# Reshaping a nanobody's interface with TrmB

The target was the sugar-specific transcriptional regulator TrmB from Haloferacales.

Target sequence, possibly a single domain of the protein: MQQTVPTIEVPGELNSPAAKLVYLYLTTHDGASITDLQDGLEMKKISLYSILGTLSKRGFVRQDEERYHIAN

Starting nanobody, numbered sequentially rather than by an antibody scheme: QVQLQESGGGLVAAGGSLRLSCAASGNISGLIRMGWYRQAPGKERELVASIFSDGDTYYADSVKGRFTISRDNAKNTVYLAMASLKPEDTAVYYCAALLRVPTGRGSRRGELVEYWGQGTQVTVSS

The two are predicted to dock like this:
């Protein structure tokens, strides 16, 4: 899928800069694995799994095997 | 389901050492990491150390250089070797395991589920 210049919306209730970055990455890269997120955001796995857990519980992110996507 | 059993807590003098153990039983398919949290009276639970299934480790700044997490893959057991203990290390220590669990039979979709042990008390006397 070729990306165009999208209108990117970060949910306002995401107060953490790190959570916003993870969400933005997932919107602009059509999903990602944990390794993709580590490399792309230079974040540690311990932080990424915490953020992804929160995003998933709040319905912003879904998981397909080892890849994470924006929900919907 | 996963069950976690901690052991090895107790009373120790400042400067001393202690080793905690956490044995995991049940279906550990999808295990991402195991680790240790602690909660002192009146404080929030905080992450102490984690070991990921690929061997990567994480330590809180307050314990770096003093604590070592390790895993015995054959027994599905993780250990926390604690050295140079300080009174501020006094807390209930909880084992936790993070797993990726399928949301349904045969589903490729999953969720992150964290399991907790009952906790073991560590008391460091001054």
């Amino acid at each position: 899928m070729q990306q165009t210049v999208p209108t990117i919306e970060v949910p306002g209730e995401l107060n953490s800069p790190a959570a916003k970055l993870v969400y933005l990455y997932l919107t602009t890269h059509d999903g990602a694995s944990i390794t993709d997120l580590q490399d792309g955001l230079e974040m540690k796995k311990i932080s990424l799994y915490s953020i992804l857990g929160t995003l998933s519980k709040r319905g912003f992110v879904r998981q397909d095997e080892e890849r994470y996507h924006i929900a919907n | 389901q996963v069950q976690l059993q901690e052991s090895g807590g107790g009373l120790v003098a400042a400067g001393g050492s202690l080793r905690l153990s956490c044995a995991a039983s049940g279906n550990i398919s999808g295990l991402i990491r195991m680790g240790w949290y602690r909660q002192a009276p009146g404080k929030e639970r905080e992450l102490v150390a984690s070991i990921f299934s690929d061997g990567d480790t994480y330590y809180a700044d307050s314990v770096k250089g003093r604590f070592t997490i390790s895993r015995d893959n054959a027994k599905n057991t993780v250990y926390l070797a604690m050295a140079s203990l300080k009174p501020e290390d006094t807390a209930v220590y909880y084992c936790a395991a993070l797993l990726r669990v399928p949301t349904g039979r045969g589903s490729r979709r999953g969720e992150l589920v964290e399991y907790w042990g009952q906790g073991t008390q560590v008391t460091v006397s001054s």

Every structure and every effect on binding described here was predicted by computer, not measured.

## The CDR3 arginines

The first mutant changed Arg100 to Ile and Arg108 to Leu in the binder's CDR3, and it scored below the starting design. Both arginines had faced an acidic stretch of the target. Arg100 formed a salt bridge with Glu66, Arg108 formed one with Asp64, and each hydrogen-bonded to the backbone of Glu65. The mutant could not be placed reliably on the target. Hydrophobic side chains were probably poor partners for those carboxylates, though the two changes could not be judged separately.

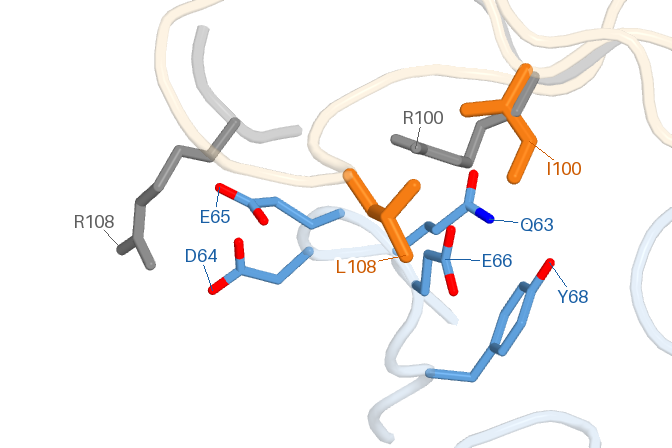
Arg100 to Ile and Arg108 to Leu, overlaid on the earlier pose, with old side chains in gray, new ones in orange and target residues, including Asp64, Glu65 and Glu66, in blue. Each close-up shows one of several predicted models, with close polar atoms joined by dashes; only those that persist from model to model count as bonds in the text.

## CDR1 and CDR2 at the target helix

Changing Ser50 to Asn and Tyr58 to Asp in CDR2 gave a mutant that scored far below the start. Tyr58 had rested against Ile46 on a target helix, while Ser50 only grazed that residue. No dependable binding pose emerged afterwards. Putting a carboxylate in place of an aromatic ring beside an isoleucine was a plausible cause, but Asn50 may have contributed.

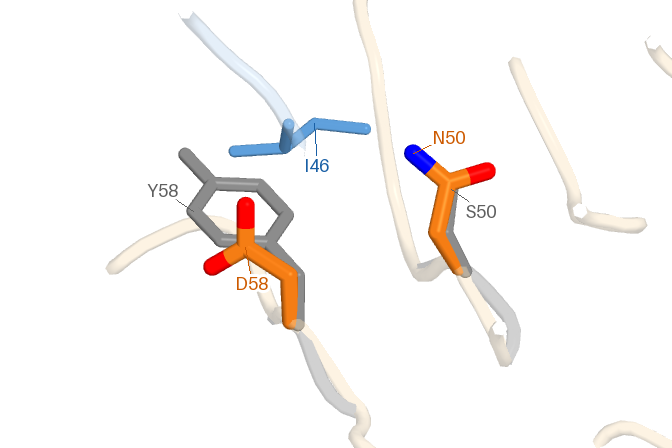
Ser50 to Asn and Tyr58 to Asp, overlaid on the earlier pose beside target Ile46.

Arg33 to Leu, in CDR1, also scored far below the starting design. Arg33 had packed against the same target Ile46, and with leucine the complex became uncertain. Leucine would ordinarily suit such a neighbour, so this contact did not explain the loss.

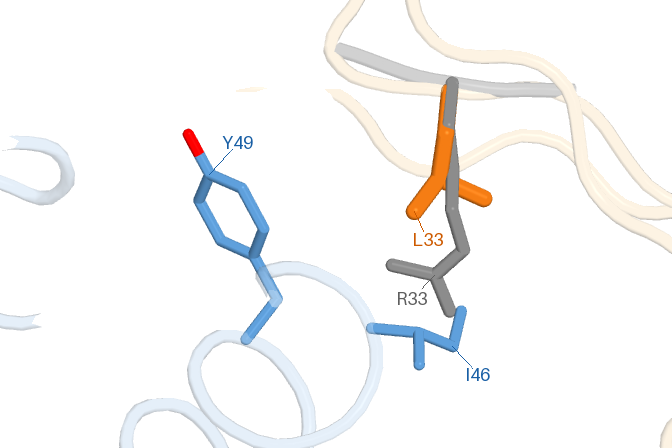
Arg33 to Leu, superimposed on the earlier pose with target Ile46 and Tyr49.

## CDR3 along the target's Gln63 to Glu66

Back in CDR3, Arg100 to Tyr scored far below the start, which was still the running best. Besides pairing with target Glu66, the arginine had lain against Gln63 and Glu65. The tyrosine mutant had no trustworthy pose, suggesting that a rigid, neutral ring fitted poorly where a flexible cation had been.

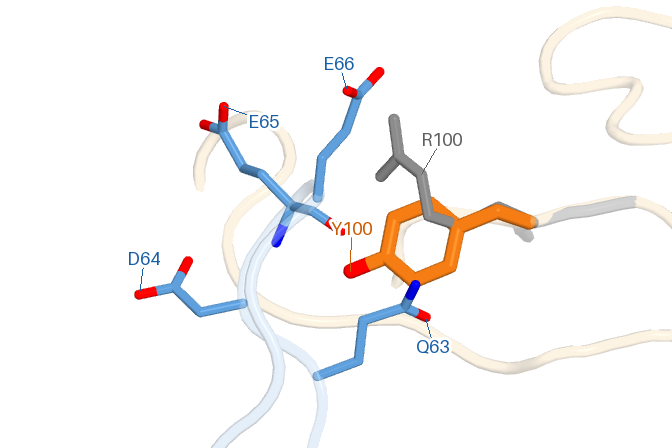
Arg100 to Tyr, overlaid on the earlier pose along target Gln63 to Glu66.

With Gly110 changed to Glu, the binder scored below the running best. Position 110 kept its backbone-to-backbone hydrogen bond with Gln63 on a target strand, and the new side chain packed against Gln63 and Glu65. However, binder Arg100 lost both its packing and its hydrogen bond with Glu65. The glutamate may have crowded the site while adding negative charge to an already acidic area.

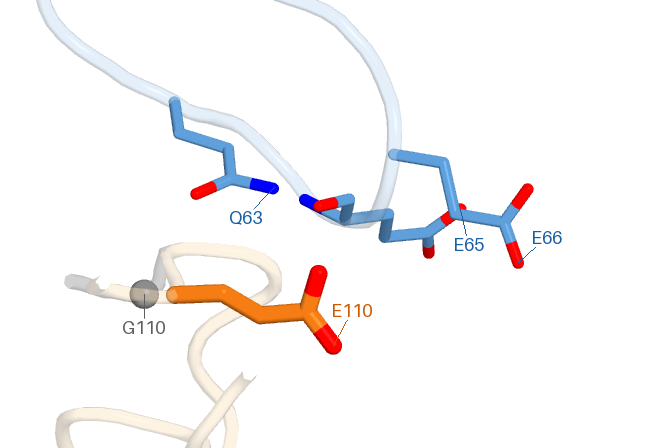
Gly110 to Glu, with target Gln63, Glu65 and Glu66.

Gly110 to Ser scored above the start and became the running best. Serine preserved the backbone bond to target Gln63 and added a hydrogen bond to the backbone of Glu65, while binder Arg100 gave up its own bond there. Binder Arg109 also gained a salt bridge with target Asp64. A small hydroxyl side chain seemed able to reach the target's main chain without taking much room.

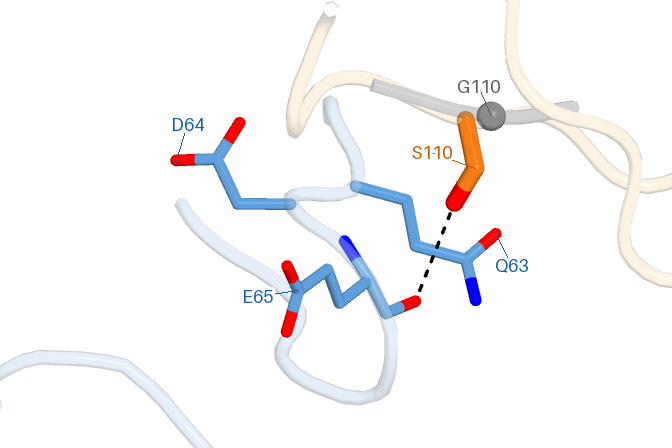
Gly110 to Ser, with target Gln63, Asp64 and Glu65.

The next mutant, Ser110 to Tyr, scored far below this new running best. Where serine had bonded to target Gln63 and Glu65, tyrosine yielded no convincing arrangement of the two proteins. Its ring was probably too bulky for a spot where the backbones ran so close.

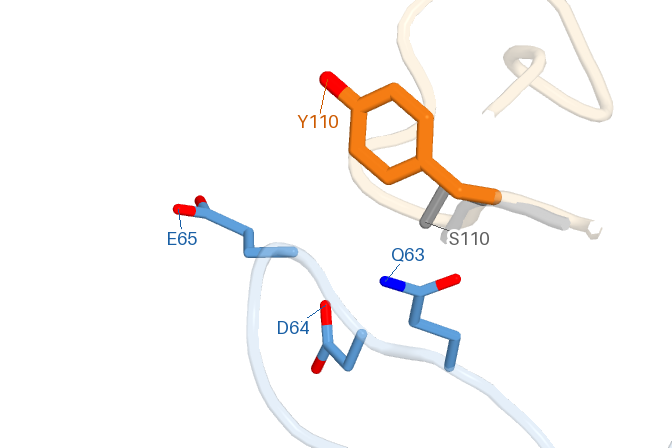
Ser110 to Tyr, near target Gln63, Asp64 and Glu65.

Changing Arg100 to Leu left the binder scoring far below the running best. In the Ser110 design, Arg100 packed along target Gln63, Glu65 and Glu66 and formed a salt bridge with the last. The leucine mutant could not be positioned with confidence, perhaps because it kept bulk beside the acidic residues without offering them a charge.

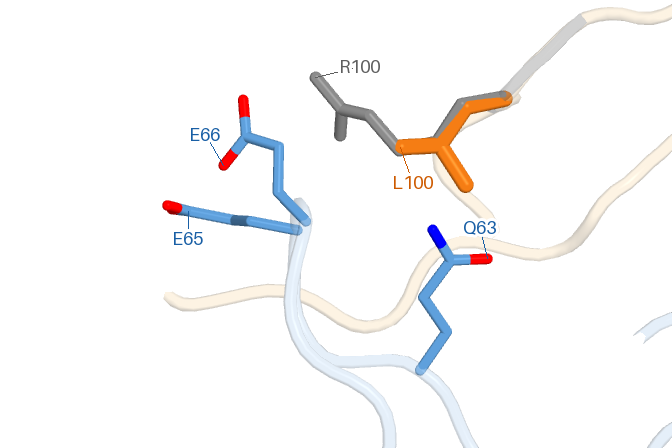
Arg100 to Leu, superimposed on the earlier pose with target Gln63, Glu65 and Glu66.

## The target's Arg62 and its acidic neighbours

Arg109 to Phe scored below the running best. Binder Arg109 had occupied a mixed environment, lying against the like-charged target Arg62 while pairing with Asp64. Phenylalanine touched both but could form no salt bridge. Binder Arg108 picked up a bridge to Asp64, and Ser110 traded its hydrogen bond to Glu65 for another to Gln63. Relieving the repulsion apparently did not make up for leaving position 109 without a charge partner.

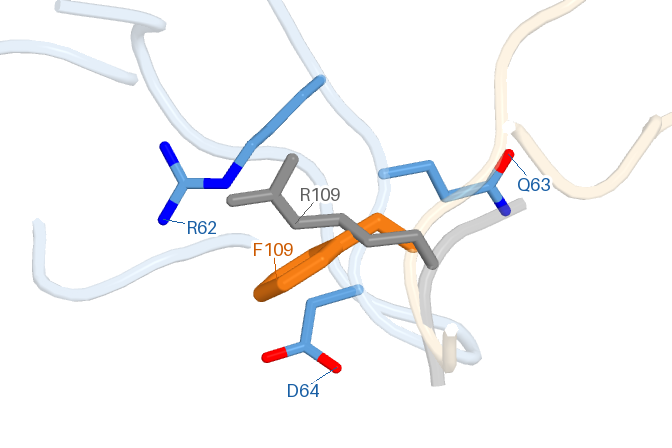
Arg109 to Phe, with target Arg62, Gln63 and Asp64.

The mutant carrying Arg100 to His scored far below the running best. Histidine packed against target Gln63 and hydrogen-bonded to it, but the arginine's contacts with Glu65 and Glu66 disappeared, as did the bond from binder Ser110 to Glu65. The shorter, mostly neutral ring seemed to fill space without reaching the acidic groups.

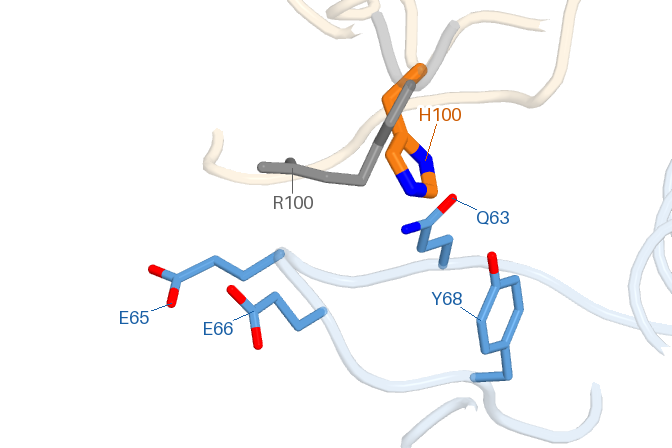
Arg100 to His, with target Gln63, Glu65, Glu66 and Tyr68.

Arg108 to Ser scored about level with the running best and was not kept. The salt bridge that Arg108 made with target Glu65 in this design gave way to simple packing, while the hydrogen bond between their backbones survived. That suggested the charge at 108 contributed little.

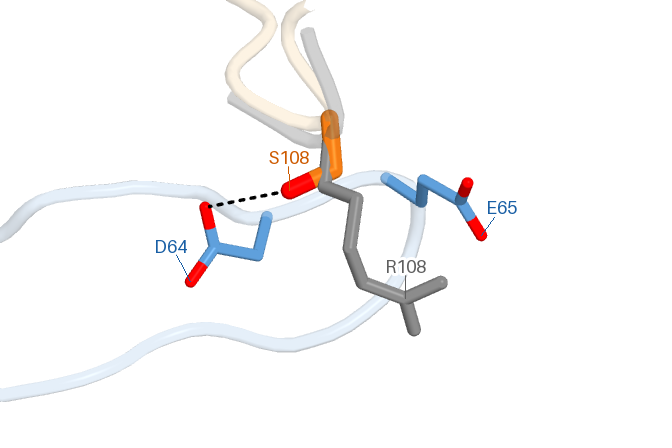
Arg108 to Ser, beside target Asp64 and Glu65.

Together, Arg108 to Thr and Arg109 to Tyr scored far below the running best. Thr108 retained the backbone bond with target Glu65 and hydrogen-bonded to Asp64, while Tyr109 leaned on Asp64 and no longer touched Arg62. Both positions lost their salt bridges, and binder Arg100 and Ser110 lost contacts with Glu65. The earlier single changes made position 109 the likelier culprit, although neither of these substitutions was tested alone.

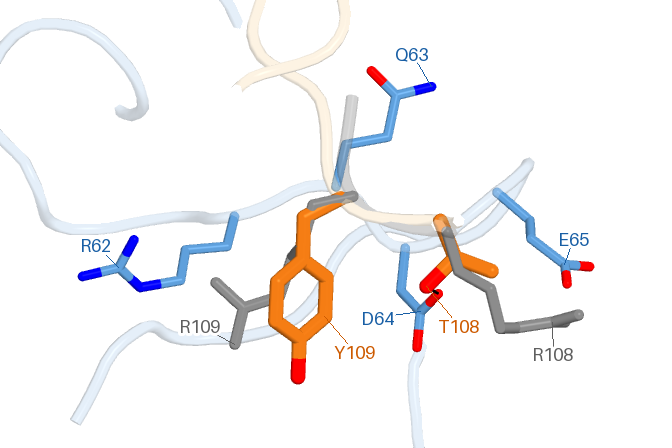
Arg108 to Thr and Arg109 to Tyr, along target Arg62 to Glu65.

When Arg100 was changed to Lys, the binder scored below the running best. Lysine kept the salt bridge with target Glu66 and the contact with Gln63, but stopped packing against the two glutamates. Nearby, the bridge to target Asp64 passed from binder Arg109 to Arg108, and a Ser110 hydrogen bond moved from Glu65 to Gln63. Retaining the charge may explain why lysine cost less than tyrosine, leucine or histidine.

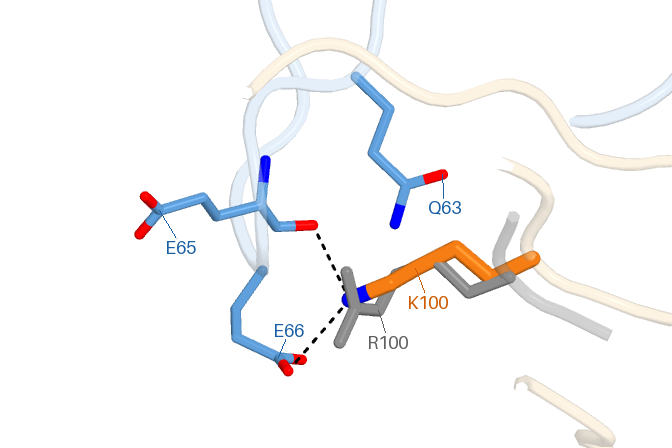
Arg100 to Lys, with target Gln63, Glu65 and Glu66.

A mutant combining Arg100 to Gly with Arg109 to Glu scored above the running best, and both changes were carried forward alongside Ser110. Gly100 gave up the bridge to target Glu66 and only brushed Gln63. Glu109 lost the pairing with target Asp64 but turned the repulsion with Arg62 into a salt bridge. Binder Ser110 lost its bond to Glu65 and settled against Gln63, while binder Leu112 gained packing with Gly53 and a hydrogen bond from its backbone to Ser56, both on the target helix.

One reading is that the charge reversal gave CDR3 a new anchor, while glycine let the loop adjust without leaving an ill-matched side chain in the way. Neither change was isolated, so the credit belonged to the pair. In this setting, Arg100 proved dispensable.

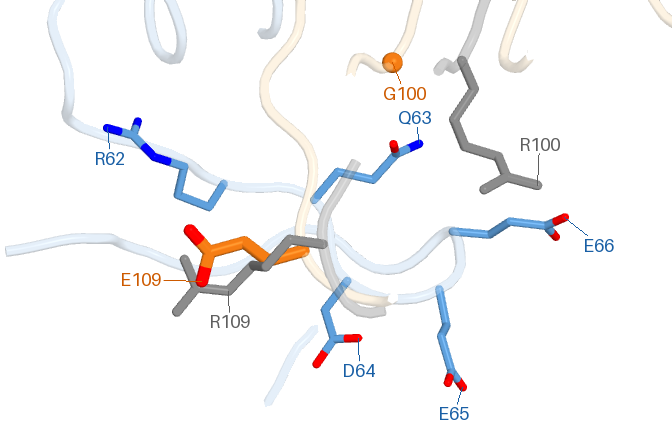
Arg100 to Gly and Arg109 to Glu, along target Arg62 to Glu66.

Thr103 to Ile, also in CDR3, scored above that design and took over as the running best. Threonine had made no consistent contact, whereas isoleucine packed against target Arg62. Binder Glu109 gained a hydrogen bond to target His69, and Arg108 stopped packing against Glu65. An arginine has a hydrocarbon stalk below its charged tip, which may have offered isoleucine a suitable surface.

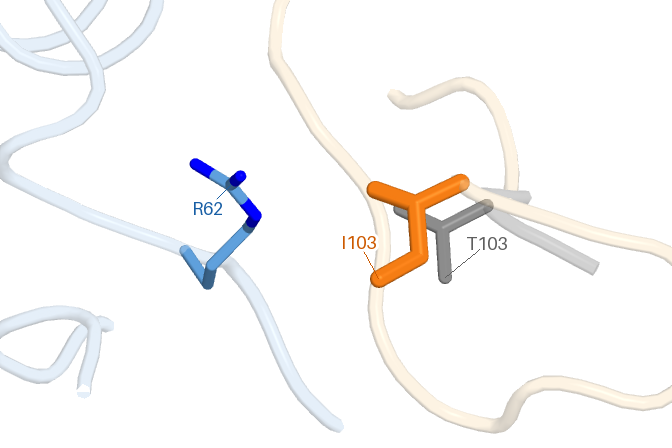
Thr103 to Ile, beside target Arg62.

Arg108 to Lys scored roughly the same as the running best, so arginine stayed. By now Arg108 formed salt bridges with target Asp64 and Glu65, yet lysine only skimmed those residues and Gln63. As with serine, losing modelled salt bridges here cost little, possibly because water competed well for those charges.

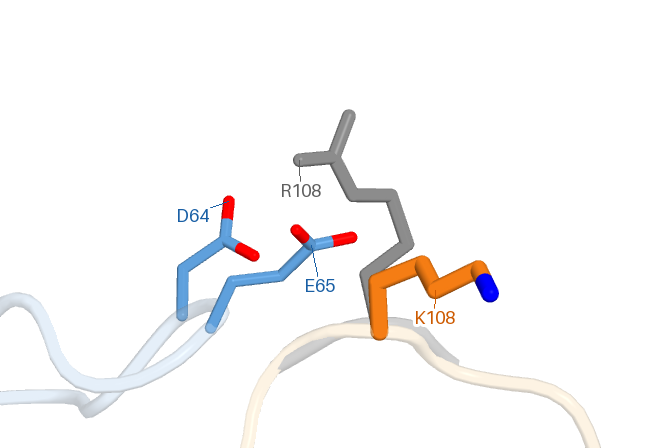
Arg108 to Lys, beside target Asp64 and Glu65.

## CDR2 at the target's Lys45, together with CDR3

Phe52 to Trp in CDR2, paired with Arg108 to His, scored far below the running best. Phe52 had nestled against Lys45, Ile46 and Tyr49 on the target helix, and Arg108 had bridged to Asp64 and Glu65. The mutant's placement was unreliable. Since position 108 had tolerated serine and lysine, the larger ring at 52 was the more likely problem, though this remained unproven.

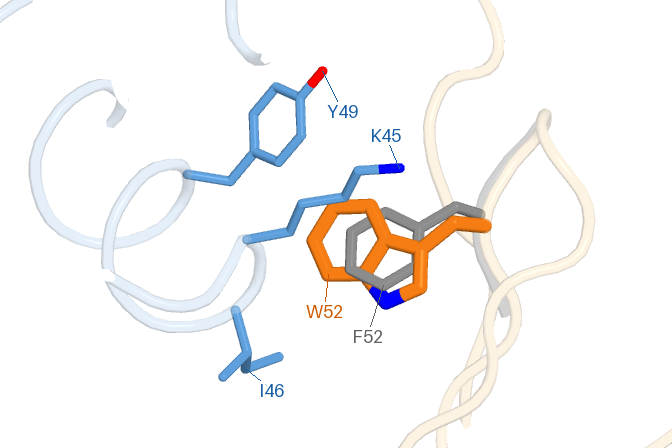
Phe52 to Trp, with target Lys45, Ile46 and Tyr49.

With Asp54 changed to Ile and Ser110 to Arg, the binder scored far below the running best. Asp54 had formed a salt bridge with target Lys45, and Ser110 had sat closely against Gln63. No firm pose was predicted for the mutant. Losing a charge pair, forcing a long side chain into position 110, or both could have been responsible.

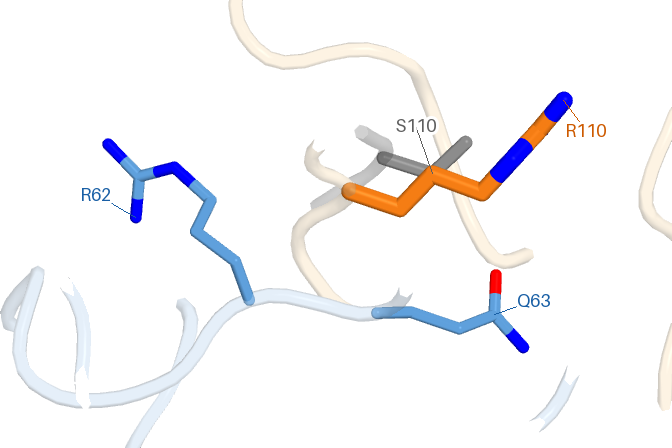
Ser110 to Arg, overlaid on the earlier pose with target Arg62 and Gln63.

## The whole interface

The best design overall carried Arg100 to Gly, Thr103 to Ile, Arg109 to Glu and Gly110 to Ser. It scored far above the start, and its interface was predicted with confidence.

Final nanobody sequence: QVQLQESGGGLVAAGGSLRLSCAASGNISGLIRMGWYRQAPGKERELVASIFSDGDTYYADSVKGRFTISRDNAKNTVYLAMASLKPEDTAVYYCAALLGVPIGRGSRESELVEYWGQGTQVTVSS

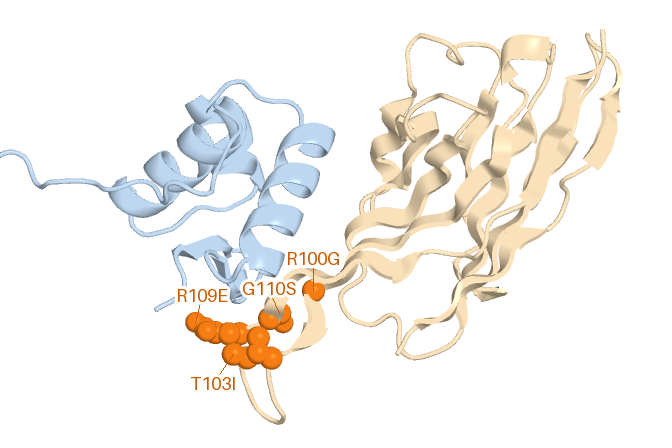
The final complex, with the target in pale blue, the binder in pale orange and side chains that differ from the start as orange spheres.

On the target helix, the predictions favored keeping hydrophobic packing edged with negative charge. Binder Leu47, Phe52 and Tyr58 covered target Ile46, while Ile32, Phe52 and Leu98 met Tyr49, and Asp54 and Asp56 paired with Lys45. Binder Leu112 lay against target Leu52, Gly53 and Ser56, plus Tyr68 on a strand. Several of these positions were never varied, but every mutant that altered CDR1 or CDR2 scored far lower, including the lone change of Arg33 to Leu.

Along the target's strands, the predictions favored a hydrophobic Ile103 and an acidic Glu109 around target Arg62, with a small serine at 110 preserving the backbone bond to Gln63. Binder position 108 accepted arginine, serine or lysine. Position 100 did best as arginine while Arg109 was present, yet glycine served well in combination with Glu109. The changes to avoid, by these predictions, were large side chains at 110, aromatic rings at 109, and bulky uncharged residues at 100.